User: The target is a 4Fe-4S ferredoxin: MGEAWLWSTWVKAGRLRNADVAIVAACLPFVNPKLYQEITRNKVVLLACPEREHSALYGKIASMIRSSRPRSITVVSIDGSPHCALLHASVNEAEYILDEGIPRRHSVVVDGEELREISPNAVRVARYLSIVEELIRKNPEALEELAKHSLEYRNSLARASKGDAPRA

The starting design is an 80-residue minibinder: GKLDELYELHKELFESQEEMEKFVSEFYDIIKQALELNGGDKYSAFHMLMDIRDKFPPEMHQHINDVIRLYAEEYHLKNN

Backbone model:
């Protein structure tokens, strides 16, 4: 209880110094409190929600890394959330800006239940939709996998089917 | 237990622990309604709850965050 949010945390806060820091989607404690507790055990937690906070997260994270020198950063987002992927991209951008890195791990929570580690390269590819489009064209089974997870996508397929409704 | 711990964290917001527990009970009903209105989708319900929280005075926000977490922990235990 009482976890701080990333945007409202001072970049020089003493508890960040040499800490293992977890930047975690703010909805995760509500969605899956058990998984949240497992992920955050023995870490300094900063909750974040790109939909509800300022969009310049990379600048905040870069300033925090430079000012507080955390030992490591763990980033956990909700897989499939339109804005939550920005947590991962912001850490990649912070390292780019600083021209240095610290130990870091990136994970997503799949379907609210499964923690799955991803590489920073998944996040890099996701920013380049032209590459993603080519990958989909070469691997159309990805859309079958997407349908298992995305209600929005399944609904789009249903709407396309209804476009041919018969006339009375 | 958990309600005593919650009161110690936020007691300056309330005249008594009974007052706080009444707020918690009432906010639990709000959480249940948010889940129902969103068809059980916890992500949409969470954003609705944050919109509701934002209408309270800022000094109440951390208390409301903690109430939402307590609800989620109790619900998770009952369903696992």
């Amino acid at each position: 209880m009482g976890e701080a949010w990333l945007w409202s945390t001072w970049v020089k806060a003493g508890r960040l110094r040499n800490a293992d820091v977890a930047i975690v989607a703010a909805c995760l404690p509500f969605v899956n409190p058990k998984l949240y507790q497992e992920i955050t055990r023995n870490k300094v937690v900063l909750l974040a929600c790109p939909e509800r906070e300022h969009s310049a997260l990379y600048g905040k994270i870069a300033s925090m890394i430079r000012s507080s020198r955390p030992r490591s950063i763990t980033v956990v987002s909700i897989d499939g959330s339109p804005h939550c992927a920005l947590l991962h991209a912001s850490v990649n951008e912070a390292e780019y800006i600083l021209d240095e890195g610290i130990p870091r791990r990136h994970s997503v929570v799949v379907d609210g239940e499964e923690l799955r580690e991803i590489s920073p390269n998944a996040v890099r590819v996701a920013r380049y939709l032209s590459i993603v489009e080519e990958l989909i064209r070469k691997n159309p089974e990805a859309l079958e996998e997407l349908a298992k997870h995305s209600l929005e996508y399944r609904n789009s397929l249903a709407r396309a089917s209804k476009g041919d409704a018969p006339r009375a | 237990g958990k309600l005593d711990e919650l009161y110690e964290l936020h007691k300056e917001l309330f005249e008594s622990q009974e007052e706080m527990e009444k707020f918690v009970s009432e906010f639990y009903d709000i959480i249940k309604q948010a889940l129902e209105l969103n068809g059980g989708d916890k992500y949409s319900a969470f954003h609705m709850l944050m919109d509701i929280r934002d209408k309270f005075p800022p000094e109440m926000h951390q208390h409301i965050n903690d109430v939402i977490r307590l609800y989620a922990e109790e619900y998770h235990l009952k369903n696992n």

Where do they meet?

Expert: Mainly along binder helices 3 and 4, which cover a nonpolar stretch of the target, including A26, C27, F30, V31 and P33, and reach its charged E51 and R52 and its N-terminus. All structures and outcomes here are computed predictions about the interface, not measurements.

User: How would you categorise the swap E73P?

Expert: As strongly affinity-reducing, by prediction. Binder E73 rests against target P33, and with proline no reliable pose emerges, probably because it disrupts helix 4.

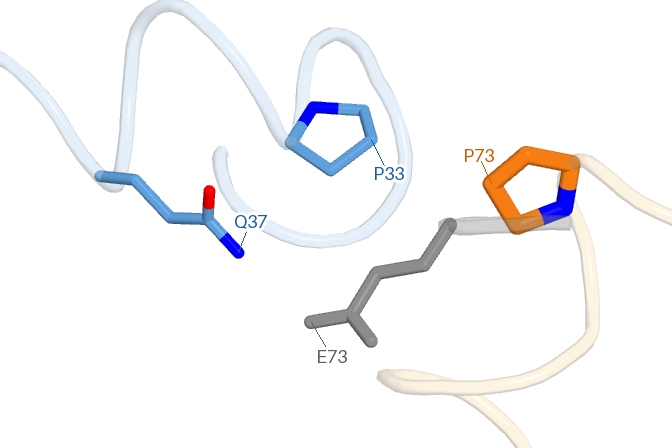
E73P, overlaid on the earlier pose, with the old side chain gray, the new one orange and target P33 and Q37 blue. Only one of the repeated predictions is pictured each time, with dashes for its possible hydrogen bonds; the description keeps to bonds found in a majority of the models.

User: What happens to binding with D54M?

Expert: Predicted binding decreases. D54, on binder helix 3, forms a salt bridge with target R52, while methionine finds no lasting partner. Either the lost charge or the added bulk could be responsible.

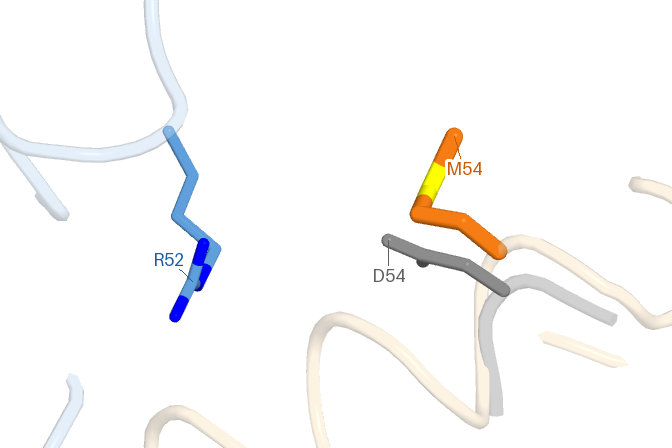
D54M beside target R52.

User: What is the expected outcome of F46V?

Expert: Greatly diminished predicted binding. Binder F46 lies across target A26, C27 and F30, and the valine candidate cannot be placed with confidence. Valine is probably too short to span that patch.

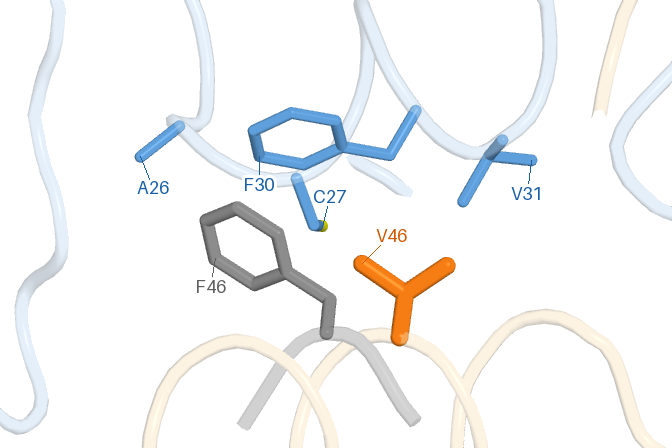
F46V with target A26, C27, F30 and V31.

User: How does E5D change affinity?

Expert: It is predicted to leave it about unchanged. The shorter side chain on binder helix 1 loses its contact with target M1, which apparently contributes little.

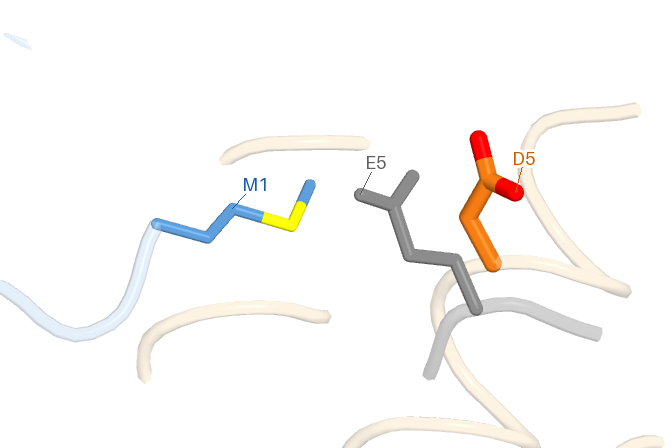
E5D near target M1.

User: Which category does K42E fall into?

Expert: Affinity-reducing, as modelled. Like lysine, glutamate on binder helix 3 lies against target F30 and V31, but it cannot donate lysine's hydrogen bond to the V31 backbone. New hydrogen bonds elsewhere seem not to compensate.

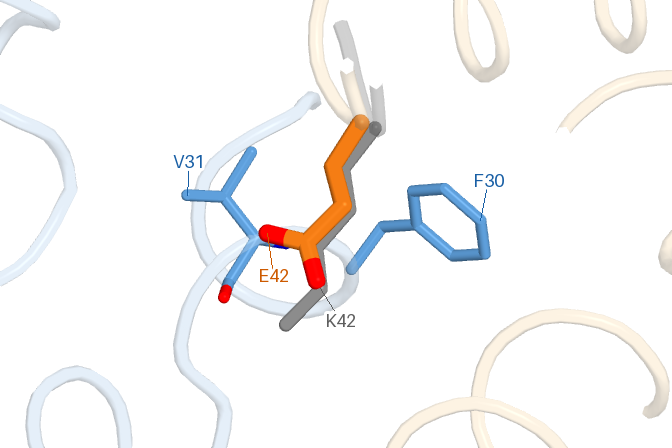
K42E with target F30 and V31.

User: If M50N goes in, what happens to binding?

Expert: Computed binding falls sharply. Binder M50 leans on target R52 and shares a backbone hydrogen bond with it, whereas asparagine yields no dependable pose. A short polar group probably cannot replace methionine's long nonpolar surface.

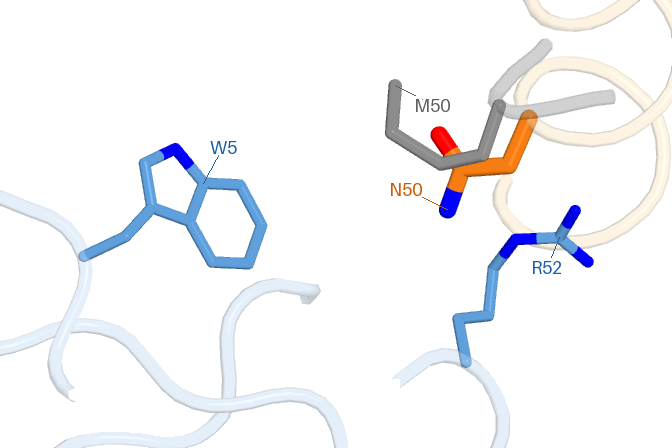
M50N with target W5 and R52.

User: What should I expect from H76L?

Expert: Improved predicted binding, so this candidate replaces the start as the running best. On binder helix 4, histidine touches target P33 and K34, while leucine meets F30 and P33. Those nonpolar rings plausibly suit leucine better, though contacts also shift elsewhere.

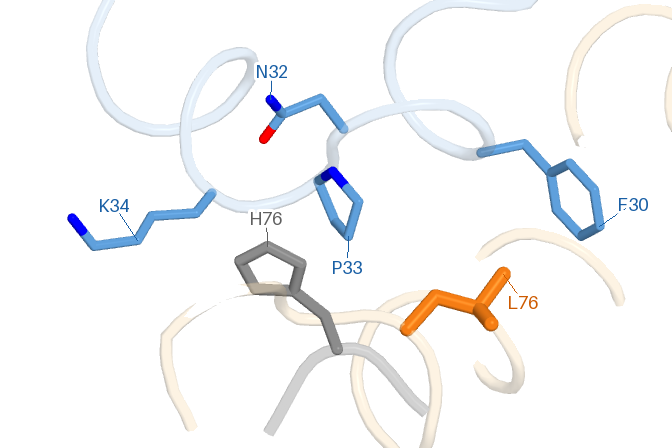
H76L with target F30, N32, P33 and K34.

User: What does adding R69I do to affinity?

Expert: It raises predicted affinity and joins H76L in the running best. Binder R69 forms a salt bridge with target E3 and touches P29 and Y36, while isoleucine keeps only P29. The contacts alone don't explain the gain, but a compact nonpolar group may settle against proline more easily than flexible arginine.

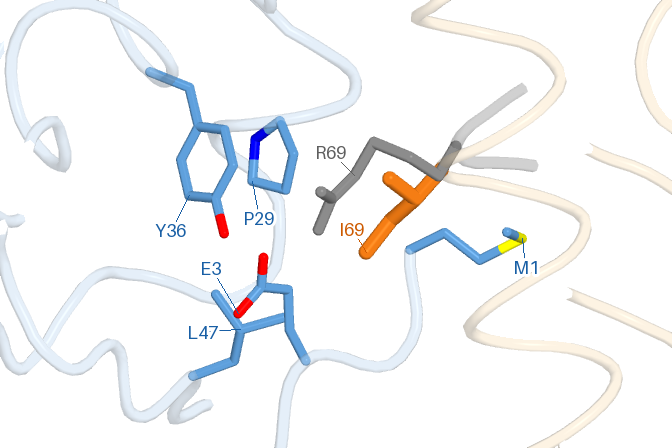
R69I with target residues including E3, P29 and Y36.

User: How would you classify K42R?

Expert: As affinity-enhancing in the prediction, and it is carried forward too. In the running best, binder K42 touches target F30 and V31 but no longer hydrogen-bonds to the V31 backbone. Arginine keeps the packing and restores that bond, perhaps through its longer reach. Binder M50 also gains contact with target W5.

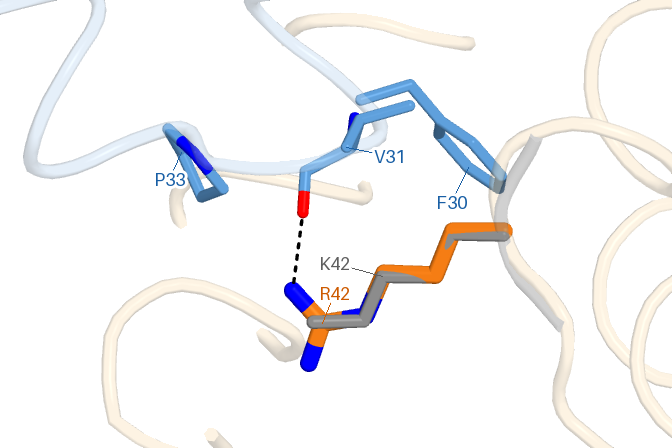
K42R with target F30, V31 and P33.

User: What becomes of binding with E5K?

Expert: Predicted binding stays put, as does the running best. Binder E5 now only grazes target M1. Lysine makes fuller contact, without evident benefit.

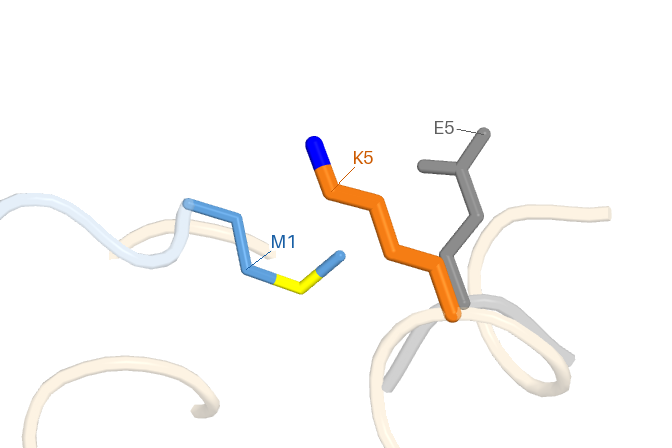
E5K near target M1.

User: What outcome is expected for S44A?

Expert: Essentially unchanged predicted binding. Neither serine nor alanine at this spot on binder helix 3 steadily engages the target. Binder M50 loses target W5, suggesting that contact is dispensable.

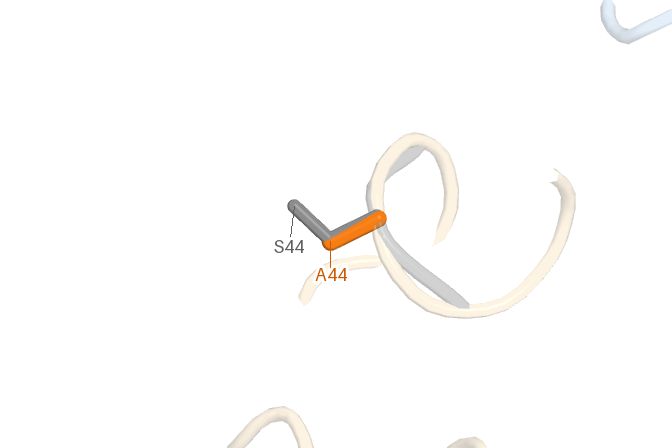
S44A, with no target residue near enough to draw.

User: How does Q33K affect affinity?

Expert: Modelled affinity stays about level. This position on binder helix 2 has no consistent target contact before or after, so the added charge presumably has no partner.

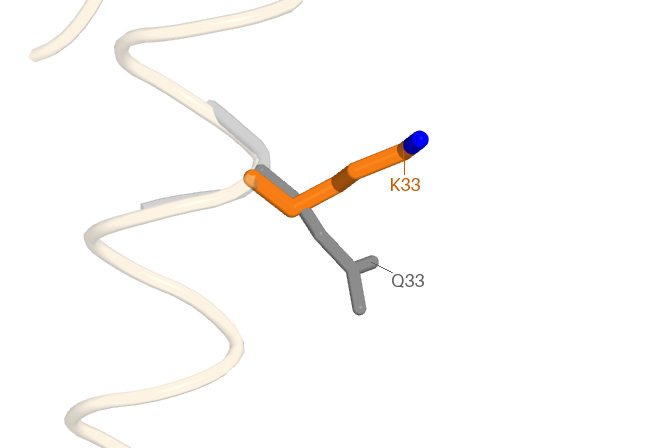
Q33K, with no target residue within drawing range.

User: What category fits R53G?

Expert: Affinity-reducing, by prediction. Binder R53 merely brushes target W5, and glycine holds no contact. The backbone hydrogen bond between binder H47 and target R52 also disappears, so glycine's flexibility may be loosening helix 3.

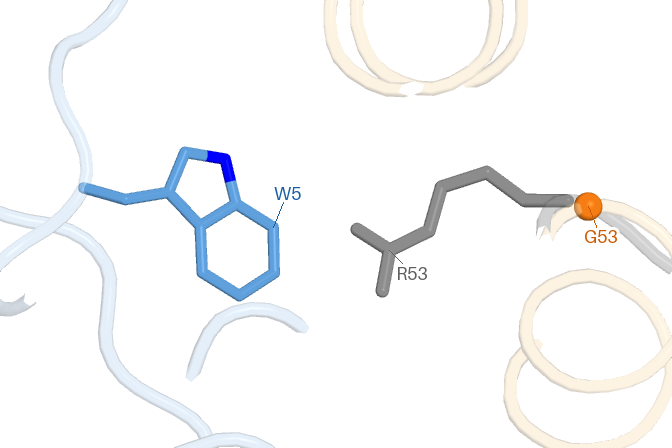
R53G near target W5.

User: Suppose L76N is introduced. What happens to binding?

Expert: It is predicted to decrease. Binder L76 covers target F30 and P33, but asparagine retains only P33, and binder R42's hydrogen bond moves from the backbone of target V31 to that of F30. Along with the histidine comparison, this suggests a preference for a nonpolar side chain.

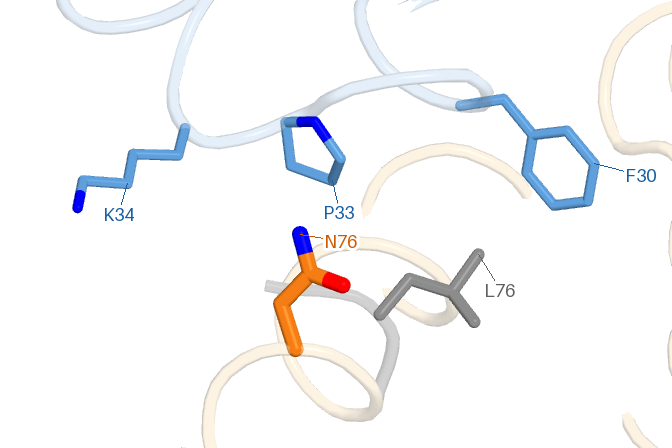
L76N with target F30, P33 and K34.

User: What is the likely result of D54A?

Expert: Roughly unchanged predicted binding, although the binder loses this salt bridge to target R52. The earlier D54M setback therefore probably reflects something about methionine, such as its bulk, more than the missing charge.

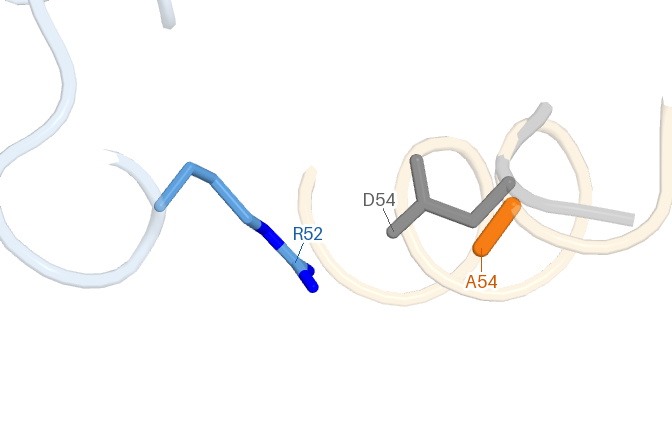
D54A beside target R52.

User: How does F46R change affinity?

Expert: It lowers predicted affinity greatly. Arginine keeps target C27 and F30 but trades A26 for V31, the pose shifts, and binder Y43 leaves target C27 and I78. A charge is probably poorly tolerated in this nonpolar patch.

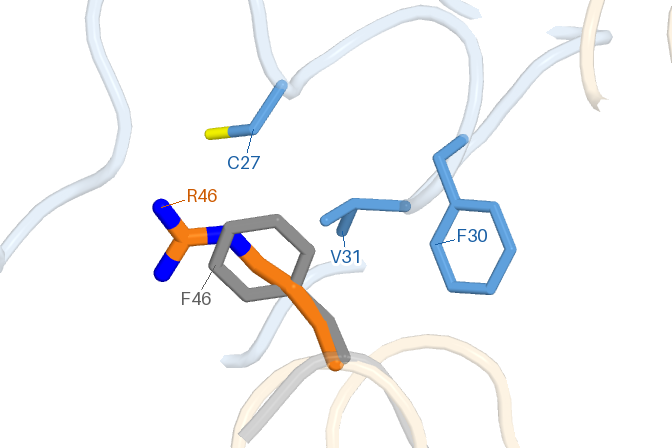
F46R, with the old binder overlaid on the new pose beside target C27, F30 and V31.

User: How would you categorise E5H?

Expert: As affinity-neutral in the prediction. Histidine rests on target M1, which glutamate only skims, and binder L70 reaches M1 too. Extra contact with this chain end again seems to add little.

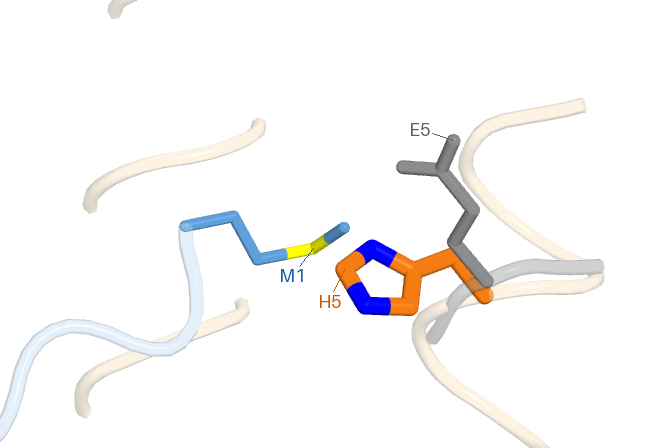
E5H near target M1.

User: What happens to binding with F46L?

Expert: Predicted binding drops steeply. Binder F46's fit against target A26, C27 and F30 gives way to an uncertain pose. Leucine is also nonpolar, so the ring's size and flat shape probably matter.

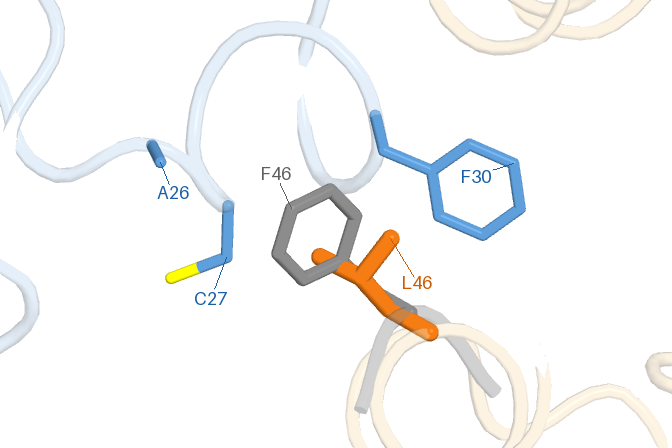
F46L with target A26, C27 and F30.

User: Which candidate is best overall?

Expert: H76L/R69I/K42R, which has a confidently modelled interface and is predicted to bind far better than the start: GKLDELYELHKELFESQEEMEKFVSEFYDIIKQALELNGGDRYSAFHMLMDIRDKFPPEMHQHINDVIILYAEEYLLKNN

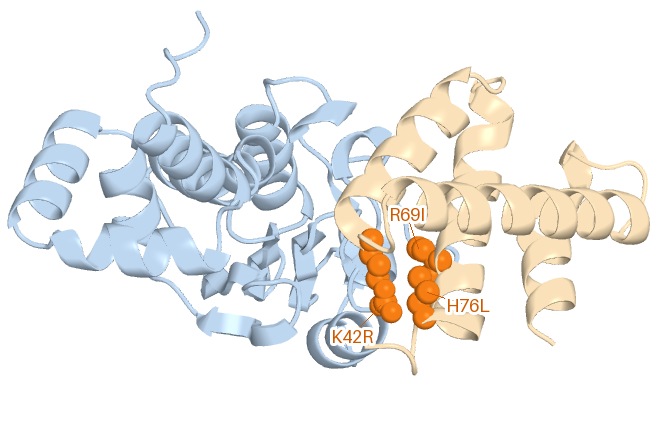
The final complex, with the target pale blue, the binder pale orange and the side chains changed by H76L/R69I/K42R as orange spheres.

User: What does this target want from a binder?

Expert: The predictions favor nonpolar packing around target F30. On the binder, that means phenylalanine at 46, leucine at 76 against target F30 and P33, and isoleucine at 69 against target P29. Binder I31, L35, L49, I68 and A72 also surround target F30, though no swap tests them. Arginine is favored at binder position 42, where it donates a hydrogen bond to the target's V31 backbone, and methionine at 50, alongside target R52.

Salt bridges appear less important, since those from binder positions 54 and 69 can go without a predicted penalty. The swaps at binder positions 5, 33 and 44 make little difference.

The predictions argue against smaller or charged residues at binder position 46, asparagine at 50 or 76, glutamate at 42, methionine at 54, and helix-weakening choices such as glycine at 53 or proline at 73.